User: The site on ribonuclease VapC is mostly helical, with leucines and alanines lying among charged and polar side chains. How does an antibody Fv cover the greasy parts while satisfying the polar ones?

The target is: MLVVDTNIVAYLLIEGDRTRDAQALYALDPEWRSEAFLLIEFSNILATYERSGDLARSQAEALLATAESRLRGLIALPHRVALEHARRFGVSAYDARFLAVAEKLRSPLVTEDARLRAAAPSLTRSLAEALMAP

The starting design is: VH: QITLKESGPTLVKPTQTLTLTCSFSGFSLNSPGVFIGWIRQPPGKALEWLALINDIDFKSHTTSLKTRLTISKDTSKNQVVLTMTNMDPVDTATYYCARGKFKKKETLTVKLIWGQGTTVTVSS VL: ELVLTQPPSVSAAPGQKVTISCSGSSSIFRRVGVSWYQQLPGTAPKLLIYDNNKRHSGIPDRFSGSKSGTSATLGITGLQTGDEADYYCGTLDYRAQVYVFGGGTELTVL

The two are predicted to dock like this:
Amino acid sequence: MLVVDTNIVAYLLIEGDRTRDAQALYALDPEWRSEAFLLIEFSNILATYERSGDLARSQAEALLATAESRLRGLIALPHRVALEHARRFGVSAYDARFLAVAEKLRSPLVTEDARLRAAAPSLTRSLAEALMAP
Amino acid sequence: QITLKESGPTLVKPTQTLTLTCSFSGFSLNSPGVFIGWIRQPPGKALEWLALINDIDFKSHTTSLKTRLTISKDTSKNQVVLTMTNMDPVDTATYYCARGKFKKKETLTVKLIWGQGTTVTVSS
Amino acid sequence: ELVLTQPPSVSAAPGQKVTISCSGSSSIFRRVGVSWYQQLPGTAPKLLIYDNNKRHSGIPDRFSGSKSGTSATLGITGLQTGDEADYYCGTLDYRAQVYVFGGGTELTVL
Repeated sequence: MLVVDTNIVAYLLIEGDRTRDAQALYALDPEWRSEAFLLIEFSNILATYERSGDLARSQAEALLATAESRLRGLIALPHRVALEHARRFGVSAYDARFLAVAEKLRSPLVTEDARLRAAAPSLTRSLAEALMAP
Repeated sequence: QITLKESGPTLVKPTQTLTLTCSFSGFSLNSPGVFIGWIRQPPGKALEWLALINDIDFKSHTTSLKTRLTISKDTSKNQVVLTMTNMDPVDTATYYCARGKFKKKETLTVKLIWGQGTTVTVSS
Repeated sequence: ELVLTQPPSVSAAPGQKVTISCSGSSSIFRRVGVSWYQQLPGTAPKLLIYDNNKRHSGIPDRFSGSKSGTSATLGITGLQTGDEADYYCGTLDYRAQVYVFGGGTELTVL
């Protein structure tokens, strides 16, 4: 079981330079979990790509459906918990939700956000670290 | 019981496009970590991996044939389709489809369950 | 990129033991399970061994596998003439997202 943030799911599902590494991570463990905010943020990413013309409407709809089907074990944390983690680590309350789920599930958050890793090194791993570690 | 069967033409002419269908049963391509791959074997030669498609519609192709290969799936029909353009006599081979599944333990376990294969001859 | 290297041929007399090696060229090899396939003349490859040392259902225990460091080994004891086949090692290069086969080993039972 792996805990991921929104960008790792975007790398997995939206073809780009990081997709091969995200697919490798999925091959290692296809059970991905996160905070319920992930799909709110992912739907906004898809909306942005659709407005820019980088995705057709039908493509954005299919990608959202895939994300929903694969991320069925999302955890909705109390807003107070997000605020407490944001204060503790000096990060946004949005990012703090991912850290709090990682702590709750005792599984480091896989994230390519270097600032988030610097703020919470014991709760996070890079994509490269997750691909190398047993 | 997992079964796979390849179907398509047994003879194609040079420059034509080959379309092969893998029909399968005993598993779902919607299960996390499942993939279907295609392999070919020219007469008297080694196995050559061609392409895969997984449960989340990710596709991977061998680098040397990437521009000639297209892979797609129809989960409702339990089928995977491989298309290979601009066929040449060197592409004469037996073509296999196979099912793989990732299972995480101490080591990543991937085992292939093979179809019977279909022989394709590329000749004028 | 992961490359699997096998000897092109091996031979032994009926009843003897033979081993077939499979060398991996990448650090990926340490993290992956190696599978072994038997291909009898004119037939599709058949799974023998998976996850380095586990026999597939119906495979007799005279077939065995092991893996250490950068090498995997298929062992066959009590050789029979029906064991004459090509043997392939294989695994997924999970970083490249391609399955990789060794070049195959032709077993002759003399």

Model: Comparing each mutant with the running best shows what suits it. All structures and binding changes here come from computational prediction rather than measurement. Numbering is sequential along each chain; antibody residues carry VH or VL, and unlabelled residues are the target's.

User: VH Ile56 touches Leu12, Leu13, Tyr26, Thr66 and Arg70. Does VH I56L diminish binding?

Model: No, predicted binding is enhanced, and this becomes the running best. Leucine keeps those partners except Thr66, and the VH Gly33 backbone gains a hydrogen bond to Tyr26. Moving the side chain's branch outward may let the neighbouring loops settle better.

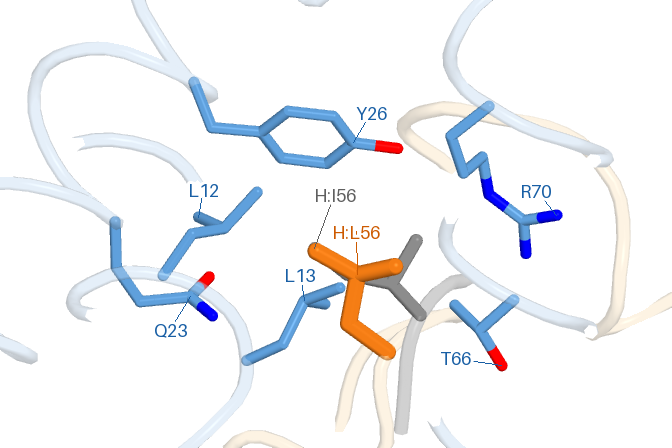
VH I56L beside Leu12, Leu13, Tyr26, Thr66 and Arg70, with the old side chain gray, the new one orange and target residues blue. In every panel, a dashed line is a polar contact in that particular model; only those that persist from model to model count as bonds in the text.

User: VH Gly33 has that backbone bond, and VH Phe58 rests against Thr19 and Gln23. Is VH G33L/F58N a tighter or looser binder?

Model: Far looser, by prediction. No reliable binding geometry emerges. Crowding at the glycine or loss of the aromatic ring could be responsible, but the changes cannot be separated.

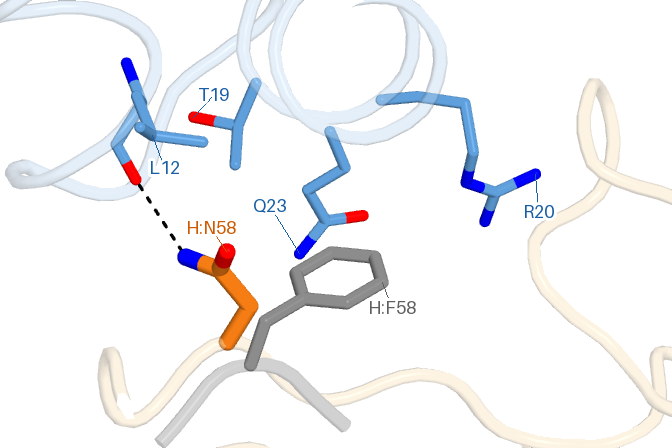
VH F58N with Leu12, Thr19, Arg20 and Gln23.

User: VH Asp55 lies against Tyr26, hydrogen-bonds to it, and holds Arg70 through a salt bridge and a backbone hydrogen bond. Is binding preserved in VH D55L?

Model: No, predicted binding is greatly reduced, and the complex cannot be placed with confidence. Leucine is similar in size but lacks the carboxylate, which suggests that the polar pairing matters.

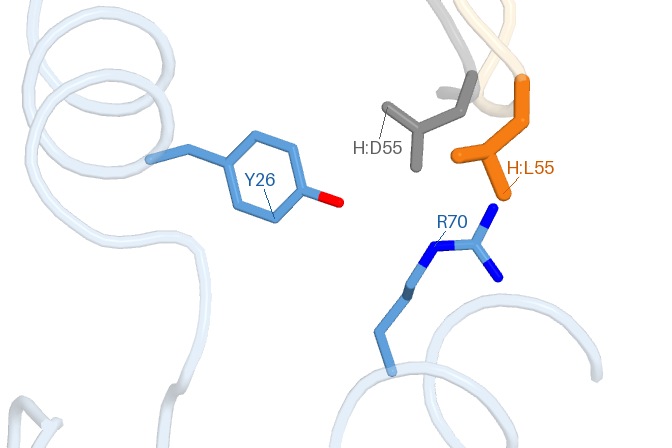
VH D55L laid onto the earlier design's pose, with Tyr26 and Arg70.

User: VL Arg30 has no steady partner, while VL Arg95 touches Leu131. Summarise the binding consequence of VL R30F/R95F.

Model: Reduced binding is predicted. Both phenylalanines reach Met132, but VL Tyr94 trades its hydrogen bond to the Leu131 backbone for one to the Ala24 backbone, and VH Gly33 loses its bond to Tyr26. The rings may gain their contact by shifting the wider interface.

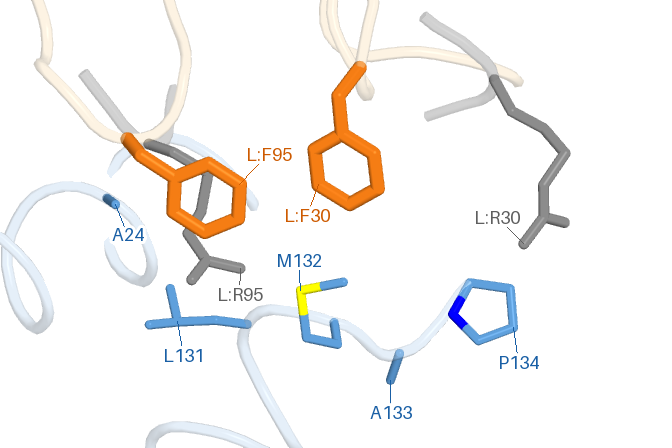
VL R30F/R95F with Ala24, Leu131, Met132, Ala133 and Pro134.

User: VH Asp55 pairs with Tyr26 and Arg70, and VL Gln97 touches Gln23. Which way does VH D55F/VL Q97W shift affinity?

Model: Downward; predicted affinity drops steeply. Tryptophan spreads across Arg20, Gln23, Ala24 and Ala27 and bonds to the Arg20 backbone, while phenylalanine merely leans on Tyr26. The added surface probably cannot repay the aspartate's lost polar bonds, though neither change is tested alone.

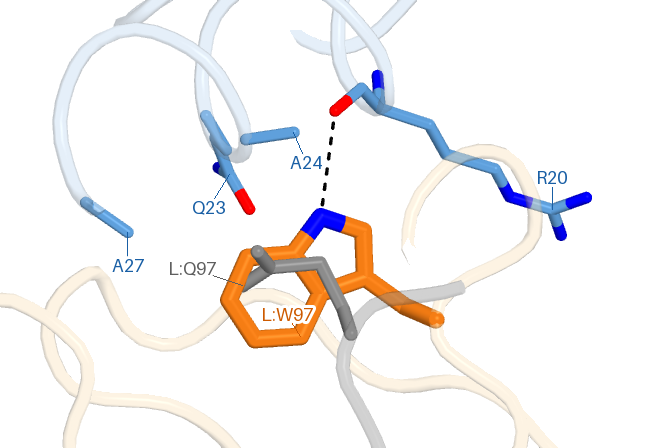
VL Q97W with Arg20, Gln23, Ala24 and Ala27.

User: VH Leu108, in CDR-H3, sits against Leu28. Is binding diminished in VH L108N?

Model: No, it is predicted to improve, making this the running best. Asparagine retains Leu28 and hydrogen-bonds to the Ala27 backbone, while VH Phe102 gains Tyr26 and Pro30. These additions may outweigh contacts lost elsewhere with Thr19 and Leu131.

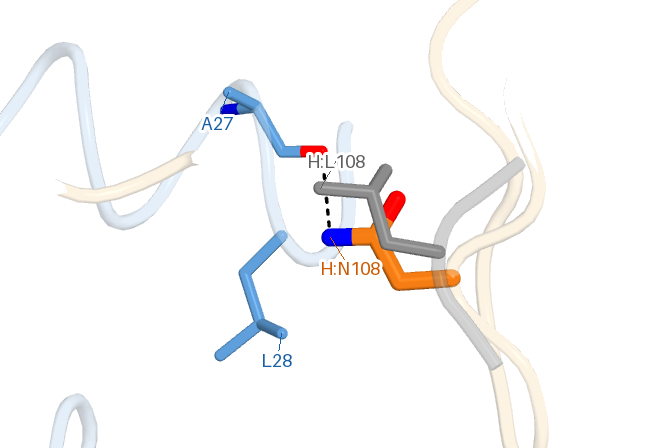
VH L108N with Ala27 and Leu28.

User: VH Phe102 now covers Tyr26, Ala27 and Pro30, and VH Asn108 meets Ala27 and Leu28. Is VH F102Y/N108L tighter or looser?

Model: Tighter in the prediction, so both changes carry forward. Tyrosine keeps the ring's partners, and the restored leucine touches Ala27 and Leu28 without the hydrogen bond. This design differs from the VH I56L mutant only by the tyrosine, so tyrosine beats phenylalanine in that background. No hydroxyl bond appears to explain why.

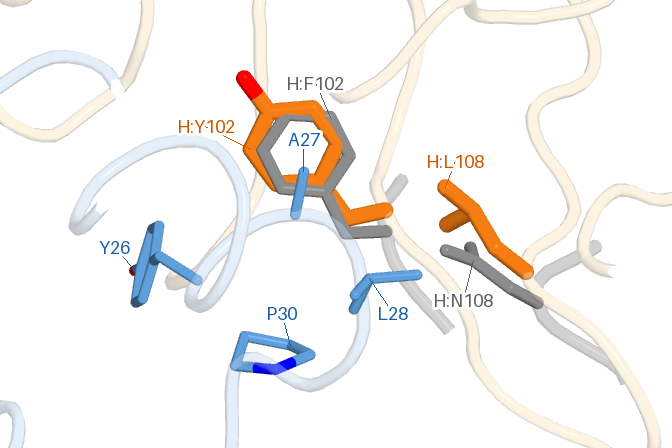
VH F102Y/N108L with Tyr26, Ala27, Leu28 and Pro30.

User: VL Leu92 only grazes Ala27, whereas VH Asp55 engages Tyr26 and Arg70. Does VH D55Y/VL L92E preserve binding?

Model: No, computed binding falls sharply, with no dependable arrangement of the complex. Losing the aspartate is a plausible cause, although the new charge on VL may contribute.

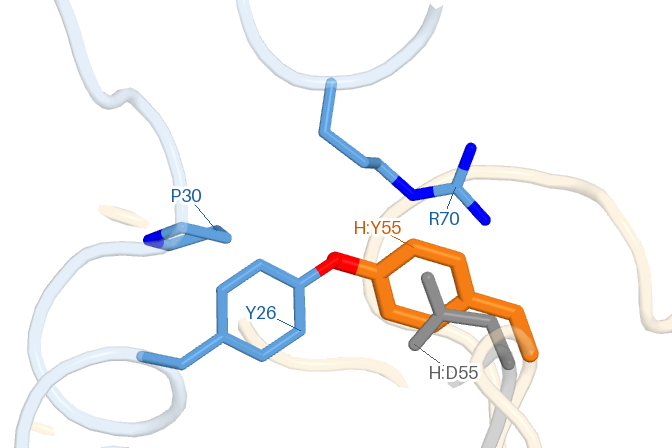
VH D55Y laid onto the earlier design's pose, with Tyr26, Pro30 and Arg70.

User: VH Asn54 hydrogen-bonds to Gln23. What is the consequence of VH N54S?

Model: Reduced predicted binding. Serine scarcely reaches Gln23 and is probably too short to keep the bond. VH Tyr102 bonds to Gln23 instead, apparently without making up the loss.

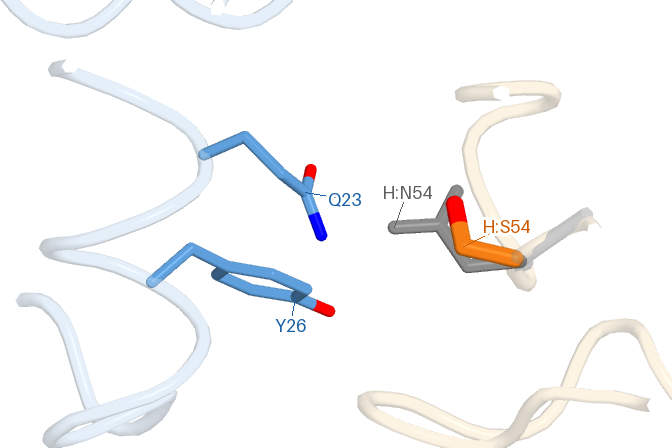
VH N54S with Gln23 and Tyr26.

User: VH Leu56 nestles among Leu12, Leu13, Tyr26 and Arg70. Predict the direction in which VH L56T moves affinity.

Model: Downward; affinity is expected to drop. Threonine keeps Leu13 and Tyr26 but loses Leu12 and Arg70. A smaller, more polar side chain probably fills this greasy patch poorly, despite new hydrogen bonds to Gln23 elsewhere.

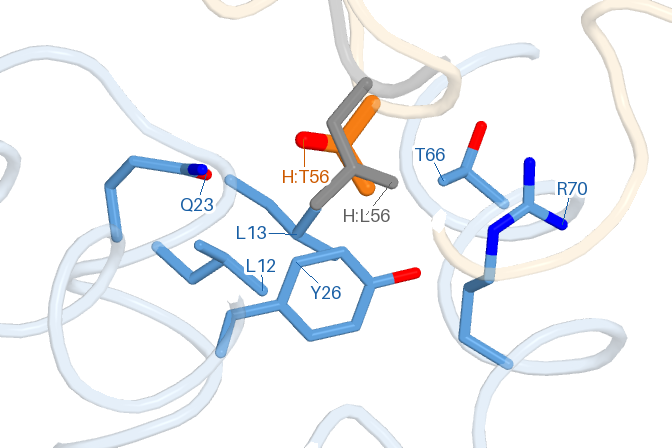
VH L56T with Leu12, Leu13, Tyr26 and Arg70.

User: VH D55Q puts an amide where the carboxylate meets Tyr26 and Arg70. Is binding diminished?

Model: Yes, predicted binding is greatly diminished, and the docking is uncertain. Glutamine can hydrogen-bond but is longer and uncharged, so polarity alone seems insufficient.

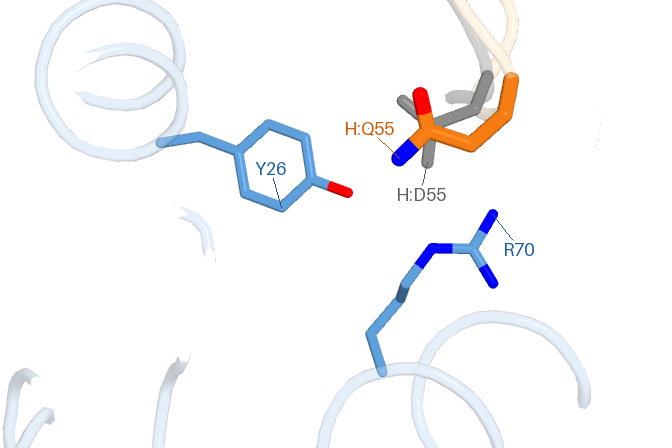
VH D55Q laid onto the earlier design's pose, with Tyr26 and Arg70.

User: VH Tyr102 lies over Tyr26, Ala27 and Pro30. Is VH Y102G tighter or looser than the running best?

Model: Neither; modelled affinity is about the same, and tyrosine stays. Glycine just brushes Pro30, while VL Tyr94 gains Ala27 and VL Gln97 gains Ala24 and a bond to the Arg20 backbone. Other contacts disappear, but these VL gains may compensate, leaving the ring dispensable.

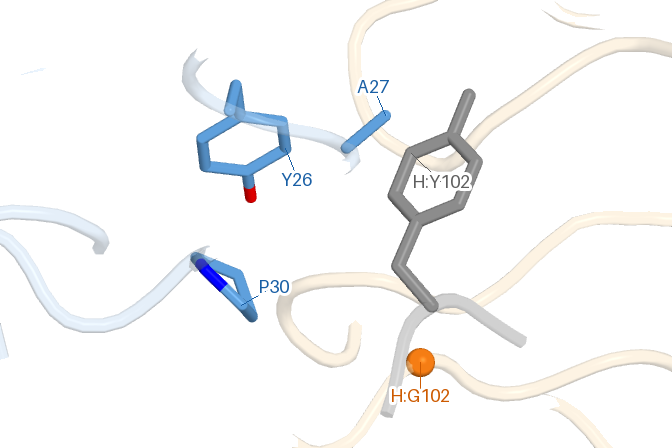
VH Y102G with Tyr26, Ala27 and Pro30.

User: VH D55R reverses the charge facing Tyr26 and Arg70. Is binding preserved?

Model: No, it is predicted to fall heavily, and no trustworthy pose results. A long, positive side chain would remove the salt bridge and probably repel Arg70.

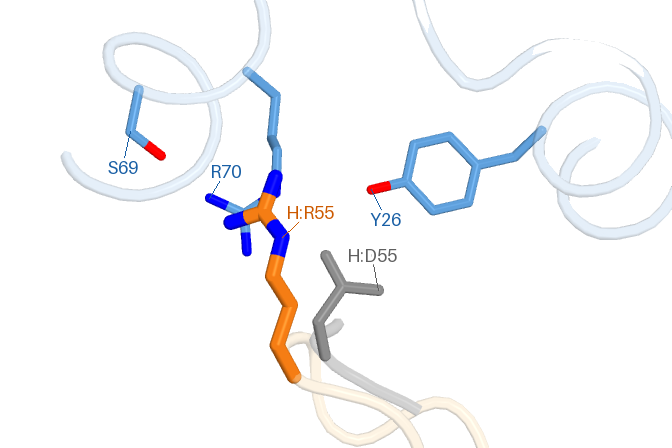
VH D55R laid onto the earlier design's pose, with Tyr26, Ser69 and Arg70.

User: VH Tyr102 contacts Tyr26, Ala27 and Pro30, and VL Leu92 skims Ala27. Summarise the effect of VH Y102F/VL L92K.

Model: Greatly reduced binding, as computed. Phenylalanine loses Tyr26, lysine hardly meets Ala27, and VH Lys104 and VH Leu108 stop resting against Asp29 and Ala27, respectively. Phenylalanine's earlier disadvantage and an unpaired charge near the interface could both contribute.

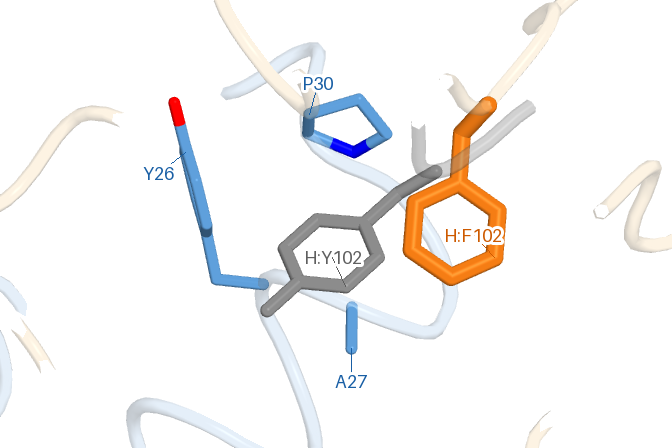
VH Y102F with Tyr26, Ala27 and Pro30.

User: VH Phe58 lies along Thr19 and Gln23. Which way does VH F58W move affinity?

Model: Neither way; predicted affinity is essentially unchanged, so phenylalanine stays. Tryptophan adds contact with Arg20, but the VL Ala96 backbone loses its bond to that residue and VL Arg95 leaves Leu131. Gains and losses may cancel.

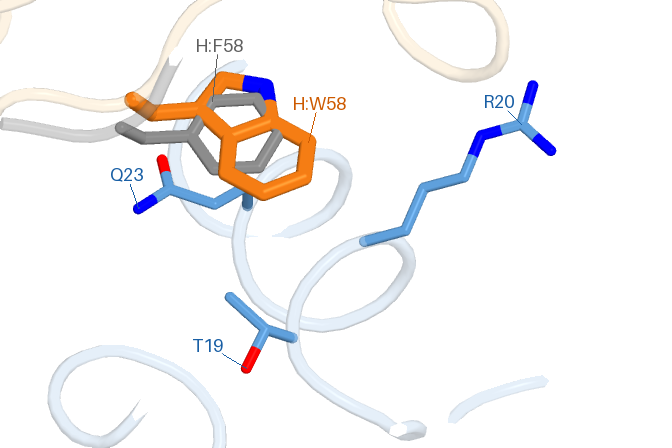
VH F58W with Thr19, Arg20 and Gln23.

User: VH Ser31 grazes Arg70, while VL Tyr94 touches Leu28 and Leu131 and bonds to the latter's backbone. Is binding diminished in VH S31R/VL Y94R?

Model: Yes, by a large predicted margin. VH Arg31 finds no stable partner. VL Arg94 keeps Leu28 and bonds to the Ala27 backbone but leaves Leu131, and VL Arg31 loses Leu28. The tyrosine may be useful for bridging the target's leucines, though either change could cause the decline.

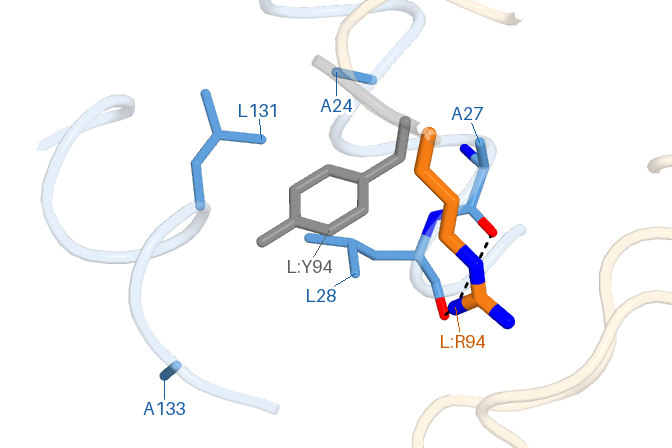
VL Y94R with Ala24, Ala27, Leu28, Leu131 and Ala133.

User: Which design is best overall?

Model: The one carrying VH I56L/F102Y, with VH Leu108 as at the start. It has a confidently modelled interface and far better predicted binding than the starting design.

Its sequence is: VH: QITLKESGPTLVKPTQTLTLTCSFSGFSLNSPGVFIGWIRQPPGKALEWLALINDLDFKSHTTSLKTRLTISKDTSKNQVVLTMTNMDPVDTATYYCARGKYKKKETLTVKLIWGQGTTVTVSS VL: ELVLTQPPSVSAAPGQKVTISCSGSSSIFRRVGVSWYQQLPGTAPKLLIYDNNKRHSGIPDRFSGSKSGTSATLGITGLQTGDEADYYCGTLDYRAQVYVFGGGTELTVL

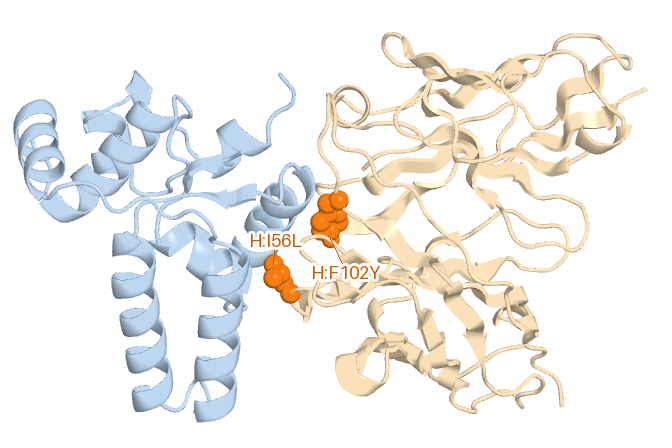
The whole final complex, with the target pale blue, the binder pale orange and the VH I56L/F102Y side chains as orange spheres.

User: What does this target want from a binder?

Model: Above all, the predictions favor VH Asp55, a short acidic side chain pairing with Tyr26 and Arg70. Every mutant replacing it fares far worse. Beside it, they prefer VH Leu56 to isoleucine or threonine against Leu12 and Leu13, and VH Asn54 to serine for reaching Gln23. Either phenylalanine or tryptophan serves at VH position 58. At VH position 102, tyrosine is favored over phenylalanine, although glycine does about as well as tyrosine.

The favored interface also pairs VH Lys104 with Asp29, sets VH Leu108 and VL Tyr94 against Leu28, and lets VL Arg31 bond to the backbone near the target's C terminus. Charges at VL positions 92 and 94, and phenylalanines at VL positions 30 and 95, look best avoided, though that evidence comes only from combined changes. Overall, the predictions favor a close hydrophobic fit that leaves the polar pairings of CDR-H2 intact.